# A minibinder for a Methanosarcinaceae transcriptional regulator

A single tyrosine is the only aromatic residue at this site on the target, a transcriptional regulator from Methanosarcinaceae (possibly one domain of it). The binder is a 93-residue helical miniprotein. Every structure and outcome here reflects a computer's prediction of the interface, with nothing measured at the bench.

Target sequence: MVDESGLALETTDITTEIPIMGSNEYEMIELFRKINVSRPIALTLACLAKGREISSQSIEMVSGLRQPEVSVAMRYLRENNWVDIREEKKSKGKGRPIKLYRLTVPMDCIVSKIEEEIIAESKLVLRNIERLKHIA

Starting binder: MSRAELEAAFARYFAADRRGDDDGMRRAAREIVALFMRHLSEILGDRPDMLVFIEEARERFRRAKEAHPELRPLIEQAENGLGYLERRAREAQ

This is the structural model for those sequences.
């Protein structure tokens, strides 16, 4: 006797896993670009900003970024310890596990760190300018 | 079957558009992207009719962007999803 009760996944799981970006995320992207954050990083941060776990494929689908661009952005986020990775098996065990990414810090912390880097670079530039004045 | 579901989702999108129902448009756009993900196996099975359908969907979204510029960011996200699925379908060949 064949068991026909094997229906498992519903469209609700798929719908809740795709982070549609709104006006706040698009403004965030614009502002990041104005302060010299690269497009792949700005888009990846915007996709993660809603606080959900998401796959790199979902980022590609929503943002239009290609897989290498998402990989570069994720490397930057991992090097800063701003993102966690969790593996989740696909239903029925087919294929490789899906890697899910999420931010481990609030966006405010990320923006503050970028601000600190800008200030530090400005101070270094001014120090070098002052040294040039004394050499000349 | 997946084509019929996609066509129904597009119909809901444009019906919401006619009503001025922005939330309905967002829900339908999310469903369109989710349906593409759910049916990746058909796309990866090298279905030429799926590539034709994607092209038809692009034309509908182009018209929607012209008619409703305020929804361009949402429509562009759906178009990104179409591009992702098209690339995956071509790579499987």
């Amino acid at each position: 006797m064949v068991d026909e009760s094997g229906l498992a996944l519903e469209t609700t799981d798929i719908t809740t896993e795709i982070p549609i970006m709104g006006s706040n995320e698009y403004e965030m992207i614009e502002l990041f670009r104005k302060i010299n954050v690269s497009r792949p990083i700005a888009l990846t941060l915007a996709c993660l900003a809603k606080g959900r776990e998401i796959s790199s494929q979902s980022i590609e689908m929503v943002s239009g970024l290609r897989q290498p661009e998402v990989s570069v952005a994720m490397r930057y986020l991992r090097e800063n310890n701003w993102v966690d990775i969790r593996e989740e098996k696909k239903s029925k065990g087919k294929g490789r596990p899906i890697k899910l990414y999420r931010l481990t810090v609030p966006m405010d912390c990320i923006v503050s760190k970028i601000e600190e880097e800008i200030i530090a670079e400005s101070k270094l530039v001014l120090r070098n300018i002052e040294r040039l004045k004394h050499i000349a | 079957m997946s084509r019929a579901e996609l066509e129904a989702a597009f119909a809901r999108y444009f019906a919401a558009d006619r009503r001025g129902d922005d939330d309905g448009m967002r829900r339908a756009a999310r469903e369109i992207v989710a349906l593409f993900m759910r049916h990746l196996s058909e796309i990866l099975g090298d279905r030429p009719d799926m590539l034709v359908f994607i092209e038809e969907a692009r034309e509908r979204f182009r018209r929607a962007k012209e008619a409703h510029p305020e929804l361009r960011p949402l429509i562009e996200q759906a178009e990104n999803g179409l591009g992702y699925l098209e690339r995956r379908a071509r790579e499987a060949q």

Helix 4 of the binder makes most of the starting contacts, along a stretch from Pro73 to Arg87. It faces the target's Met21, Tyr26 and residues from Gln57 to Arg66, where a helix runs into a loop. From binder helix 2, Met37 rests on the target's Met61. Each variant carries one mutation and is compared with the current lead, initially this starting design.

## Helix 4 and the Met61 patch

Taken on its own, tryptophan in place of the binder's Gln77 appears to disfavor predicted binding. The glutamine hydrogen-bonds to the target's Met21 backbone and to Tyr26, while lying against both residues and Val62. With tryptophan, the binder has no reliable placement. The indole is probably too bulky and cannot reproduce the amide's hydrogen bonds.

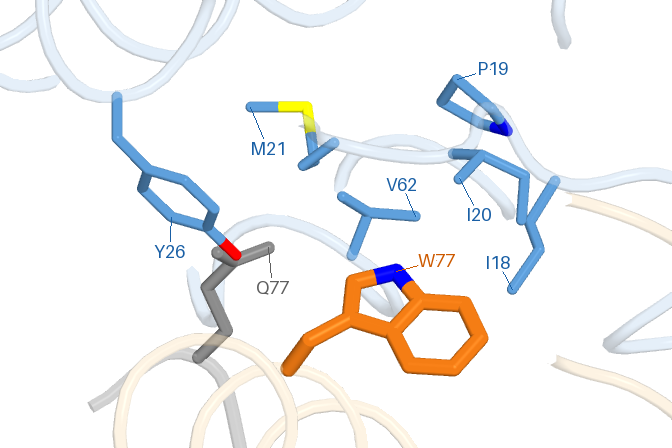
Tryptophan in place of Gln77 near target Met21, Tyr26 and Val62, with the old side chain gray, the new one orange and target residues blue. These views use one predicted model apiece and draw its polar contacts as dashes; a bond that most other predictions lack is treated as absent in the text.

In the variant with aspartate in place of Asn80, predicted recognition of the target is poorer. The asparagine hydrogen-bonds to the backbone of target Val62 and Ser63 and also touches Gly64, whereas the variant's docking is uncertain. Aspartate keeps the shape but replaces a hydrogen-bond donor with a negative charge, likely a poor match for backbone carbonyls at a helix end.

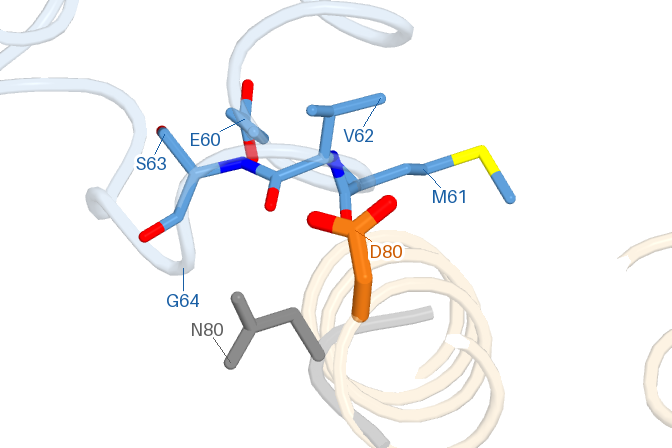
Aspartate in place of Asn80, overlaid on the earlier pose beside target Val62, Ser63 and Gly64.

When lysine is introduced in place of Met37, modelled binding is weakened. The methionine makes a nonpolar contact with target Met61, and no dependable complex emerges with lysine. The two are similar in length, so the cost plausibly comes from putting a charge on a greasy patch.

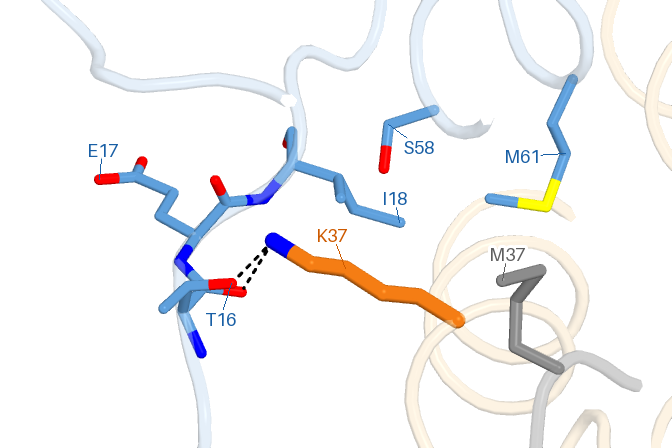
Lysine in place of Met37, with target Ile18, Ser58 and Met61.

Computationally, the binder with leucine in place of Gln77 binds less favorably than the current lead. Its position on the target becomes uncertain. Leucine is close to glutamine in size but cannot hydrogen-bond to target Met21 or Tyr26, which suggests that nonpolar packing alone is not enough here.

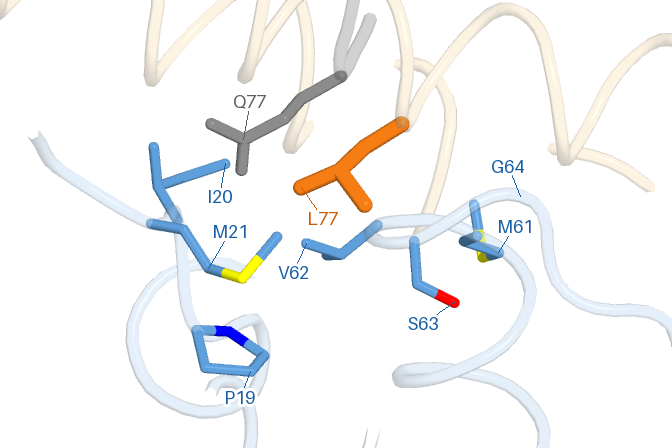
Leucine in place of Gln77, overlaid on the earlier pose near target Ile20, Met21 and Val62.

By itself, leucine in place of Arg87 is predicted to work against binding. The binder's arginine lies against target Arg66, bringing two positive charges together, yet removing that apparent repulsion leaves no trustworthy pose. Arginines can stack through their flat guanidinium groups, and leucine may forfeit such a contact. The starting design remains the current lead.

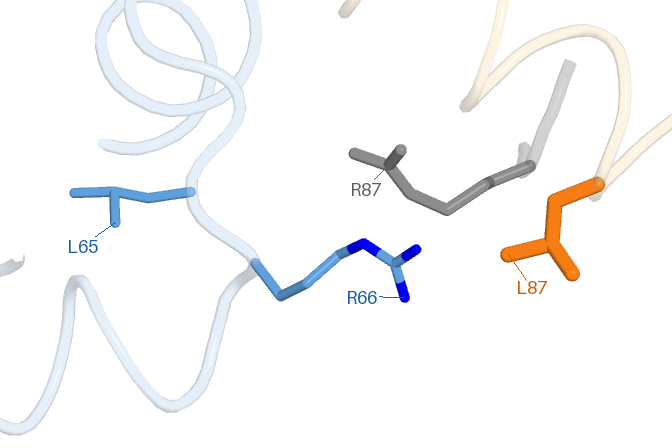
Leucine in place of Arg87, overlaid on the earlier pose next to target Leu65 and Arg66.

## Around the target's Ile20 and Val62

With isoleucine in place of Ala34, predicted recognition is far better. The alanine, on binder helix 2, has no consistent contact with the target. Isoleucine reaches target Ile20, and the binder shifts its position. The longer side chain probably helps helix 2 settle against this hydrophobic loop residue. This variant becomes the current lead.

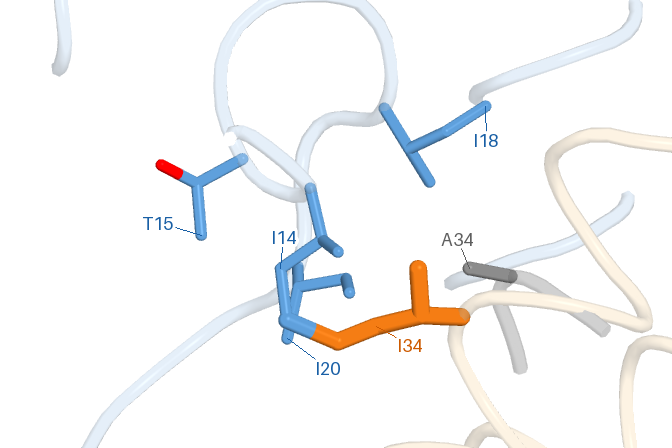
Isoleucine in place of Ala34, with target Ile18 and Ile20.

Introducing glutamate in place of Asn80 greatly weakens modelled binding. The asparagine's hydrogen bonds to the backbone of target Val62 and Ser63 give way to an unresolved interface. Like aspartate, glutamate offers a charge and no donor, so both results point to a need for the neutral amide.

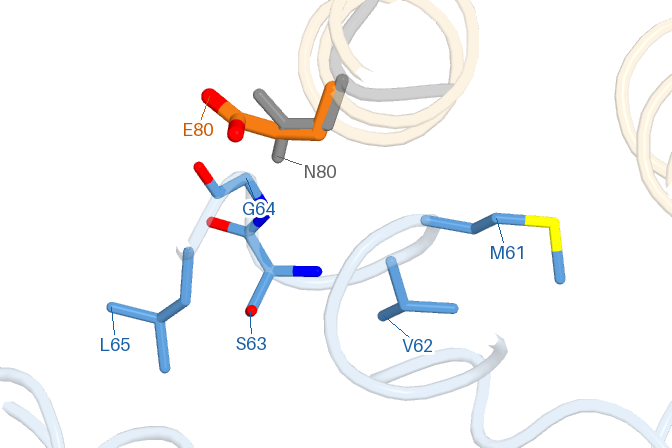
Glutamate in place of Asn80, overlaid on the earlier pose along target Met61 to Leu65.

In the calculation, the binder with glutamate in place of Ser41 binds more favorably than the current lead. Serine makes no lasting contact, while glutamate just grazes target Met61. The pose moves, and binder Met37 loses a contact it had been making with target Val62. These changes do not clearly explain the gain. Glu41 is carried forward alongside Ile34.

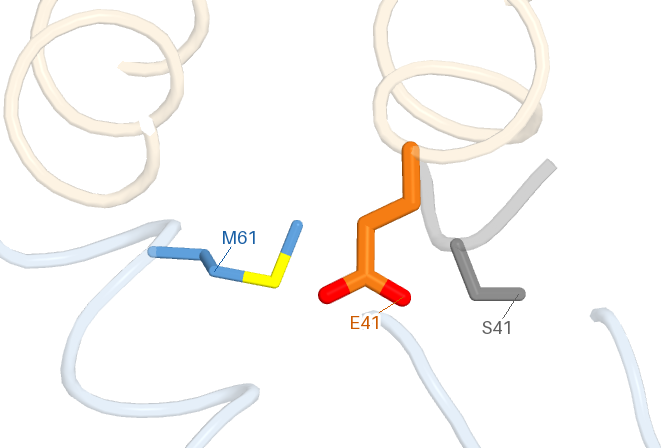
Glutamate in place of Ser41 near target Met61, with the previous binder overlaid on the new pose.

Considered alone, leucine in place of Met37 appears to favor predicted binding. By now the methionine sits against target Ile20, and leucine keeps that partner as the binder shifts again. Leucine is uncharged and less flexible than methionine, so it may fit this nonpolar surface at a lower entropic cost. The current lead now carries Ile34, Leu37 and Glu41.

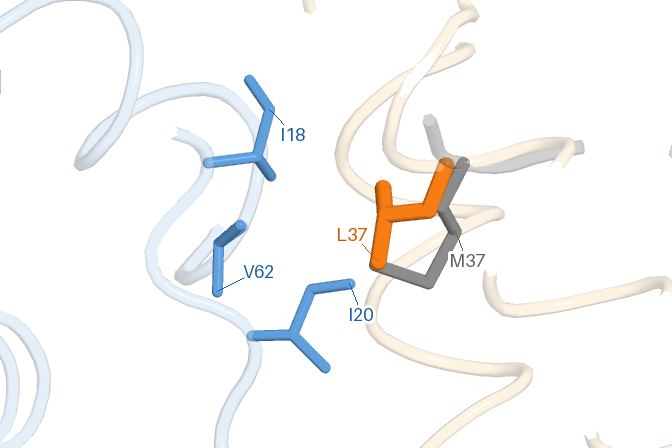
Leucine in place of Met37, with target Ile18, Ile20 and Val62.

The variant with tyrosine in place of Arg38 shows poorer predicted recognition. Arginine only brushes target Ile18 and Ile20, whereas tyrosine lies against both and Thr15. Binder Leu40 gains a contact with target Met61, and Glu41 loses the one it has in the current lead. The ring may disturb the seating of helix 2, so that broader contact does not mean a better fit.

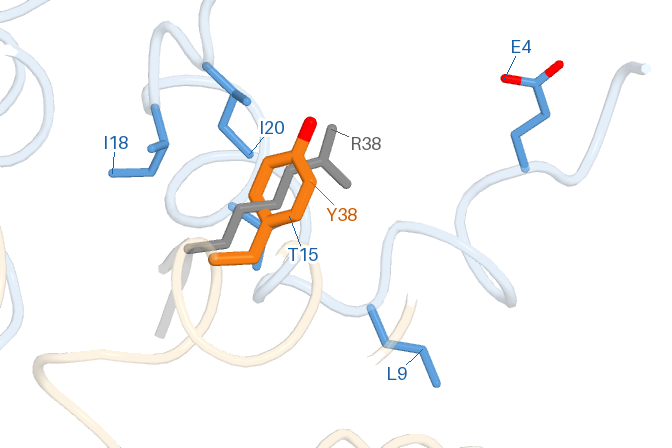
Tyrosine in place of Arg38, with target Thr15, Ile18 and Ile20.

## Tyr84 and binder helix 3

When asparagine goes in place of Tyr84, modelled binding is much weaker. The binder's tyrosine covers target Gln57, Glu60 and Met61, and without it no convincing pose is found. A short polar side chain presumably cannot replace the broad surface that the ring lays across this helix.

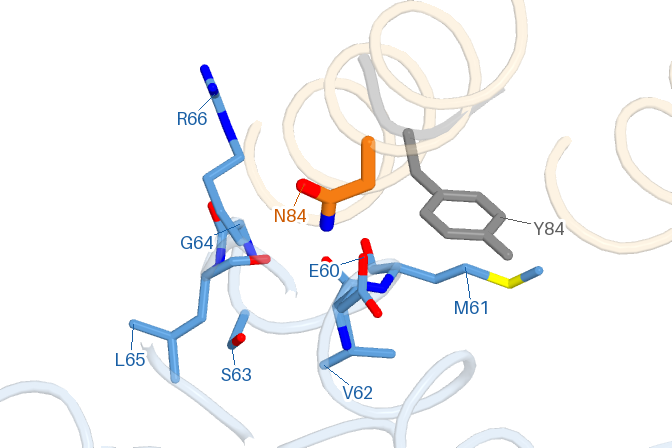
Asparagine in place of Tyr84, overlaid on the earlier pose near target Glu60 and Met61.

Computationally, the binder with tyrosine in place of Phe53 binds comparably to the current lead. Neither ring, on binder helix 3, contacts the target consistently, so the added hydroxyl has no evident partner there. The pose shifts and binder Ile34 sits more firmly on target Ile20, without a net benefit. Phe53 stays.

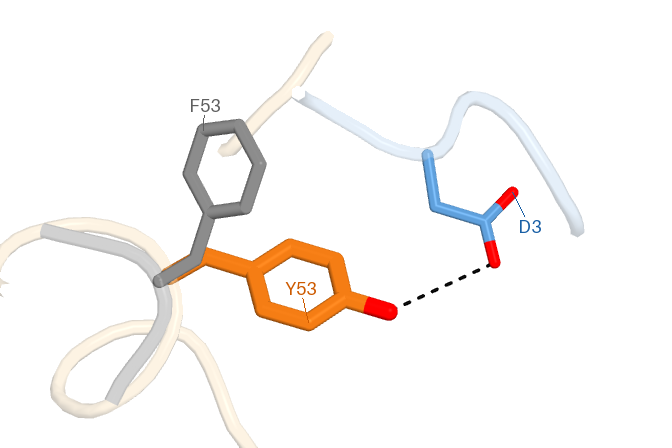
Tyrosine in place of Phe53, with target Asp3 and the previous binder overlaid on the new pose.

## Facing the Ile18 to Met21 loop

On its own, valine in place of Ile34 appears neutral for predicted binding. In the current lead, the isoleucine only skims target Ile20, and valine does the same from a shifted pose. So light a contact seems able to spare one carbon. Ile34 is retained.

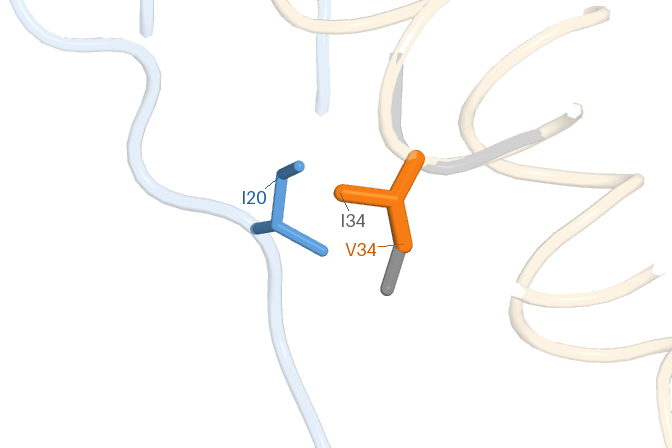
Valine in place of Ile34 near target Ile20, with the previous binder overlaid on the new pose.

With valine in place of Leu37, predicted recognition is poorer. Both residues touch target Ile20, but binder Glu41 loses its contact with target Met61. Valine is shorter and less suited to a helix, and either property could alter how helix 2 lies. Being hydrophobic is apparently not sufficient at this position.

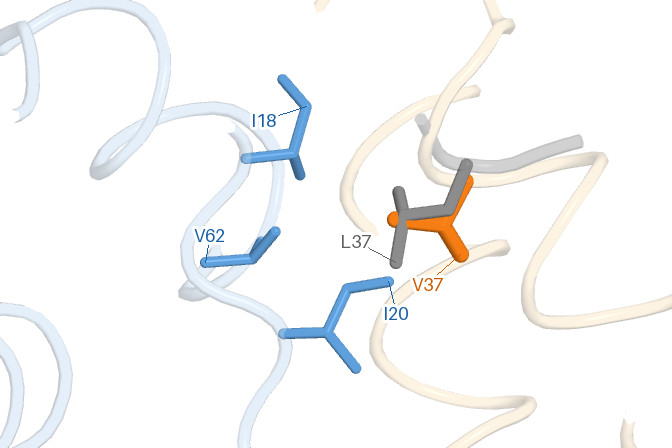
Valine in place of Leu37, with target Ile18, Ile20 and Val62.

Putting glutamate in place of Ile34 leaves modelled binding essentially unchanged. The pose shifts, and glutamate rests against target Ile20 where isoleucine makes only glancing contact. Its methylene groups may supply the packing while its charge stays in solvent, which suggests that reach matters more here than hydrophobicity. The current lead keeps isoleucine.

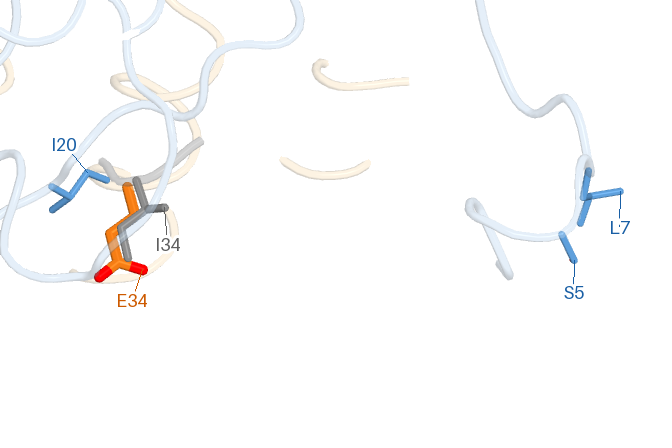
Glutamate in place of Ile34, with target Ser5, Leu7 and Ile20.

By computation, the binder with tyrosine in place of Gln77 binds far less favorably than the current lead. No reliable arrangement replaces the glutamine's hydrogen bonds to target Met21 and Tyr26. Tyrosine has a hydroxyl, but on a rigid ring that probably holds it in the wrong place. Together with tryptophan and leucine, it points to a need for both the shape and the polarity of glutamine.

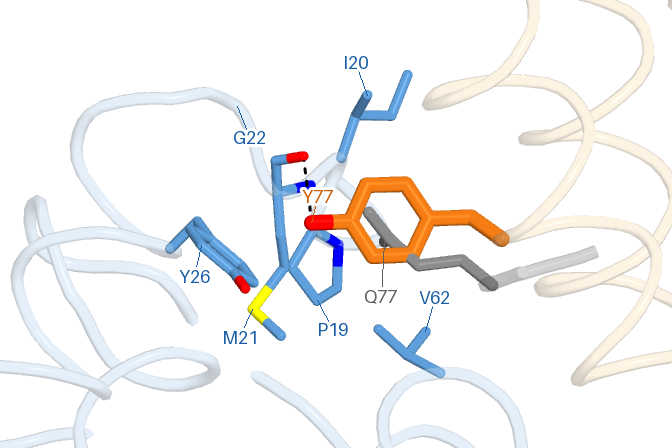
Tyrosine in place of Gln77, with target Met21, Tyr26 and Val62.

Taken alone, asparagine in place of Arg30 appears to make little difference to predicted binding. Neither side chain on binder helix 2 keeps a contact with the target, consistent with a position outside the interface. Arg30 stays.

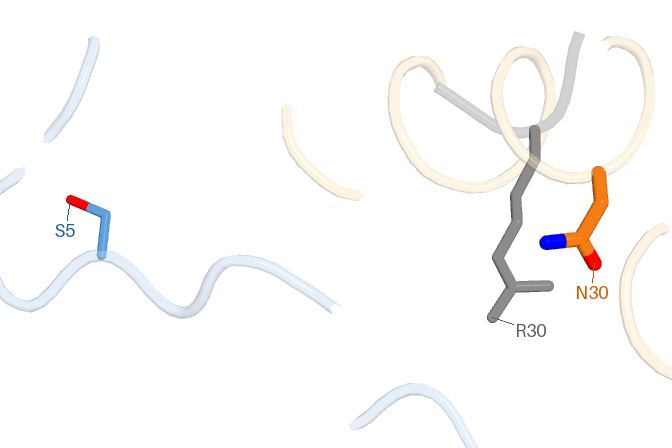
Asparagine in place of Arg30, with target Ser5.

## The complex as a whole

The best design overall has isoleucine in place of Ala34, leucine in place of Met37 and glutamate in place of Ser41. Its interface is modelled with confidence, and it is predicted to bind far better than the starting design.

Final binder: MSRAELEAAFARYFAADRRGDDDGMRRAAREIVILFLRHLEEILGDRPDMLVFIEEARERFRRAKEAHPELRPLIEQAENGLGYLERRAREAQ

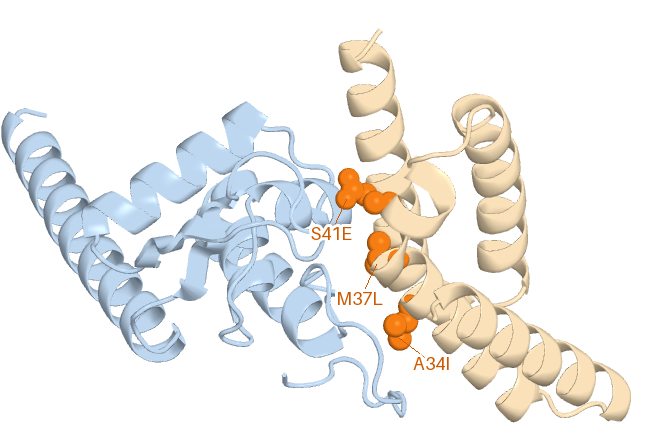
The final complex, with the target pale blue, the binder pale orange and the side chains that differ from the start as orange spheres.

The predictions favor keeping binder helix 4 as the core of the interface. It calls for glutamine at 77 to hydrogen-bond with target Met21 and Tyr26, asparagine at 80 for the backbone of Val62 and Ser63, and a broad ring such as tyrosine at 84 over Gln57, Glu60 and Met61. Arginine at 87 is preferred to leucine despite the neighboring target Arg66. Binder Pro73 and Gly81 add hydrogen bonds through their backbones to target Tyr26 and Met61, respectively, though neither is varied.

On binder helix 2, the predictions favor leucine at 37 against target Ile20, glutamate at 41 beside Met61, and a side chain larger than alanine at 34, where isoleucine, valine and glutamate serve about equally. They argue against aromatic or purely nonpolar replacements at 77, acids at 80, a small polar residue at 84, lysine or valine at 37, and tyrosine at 38.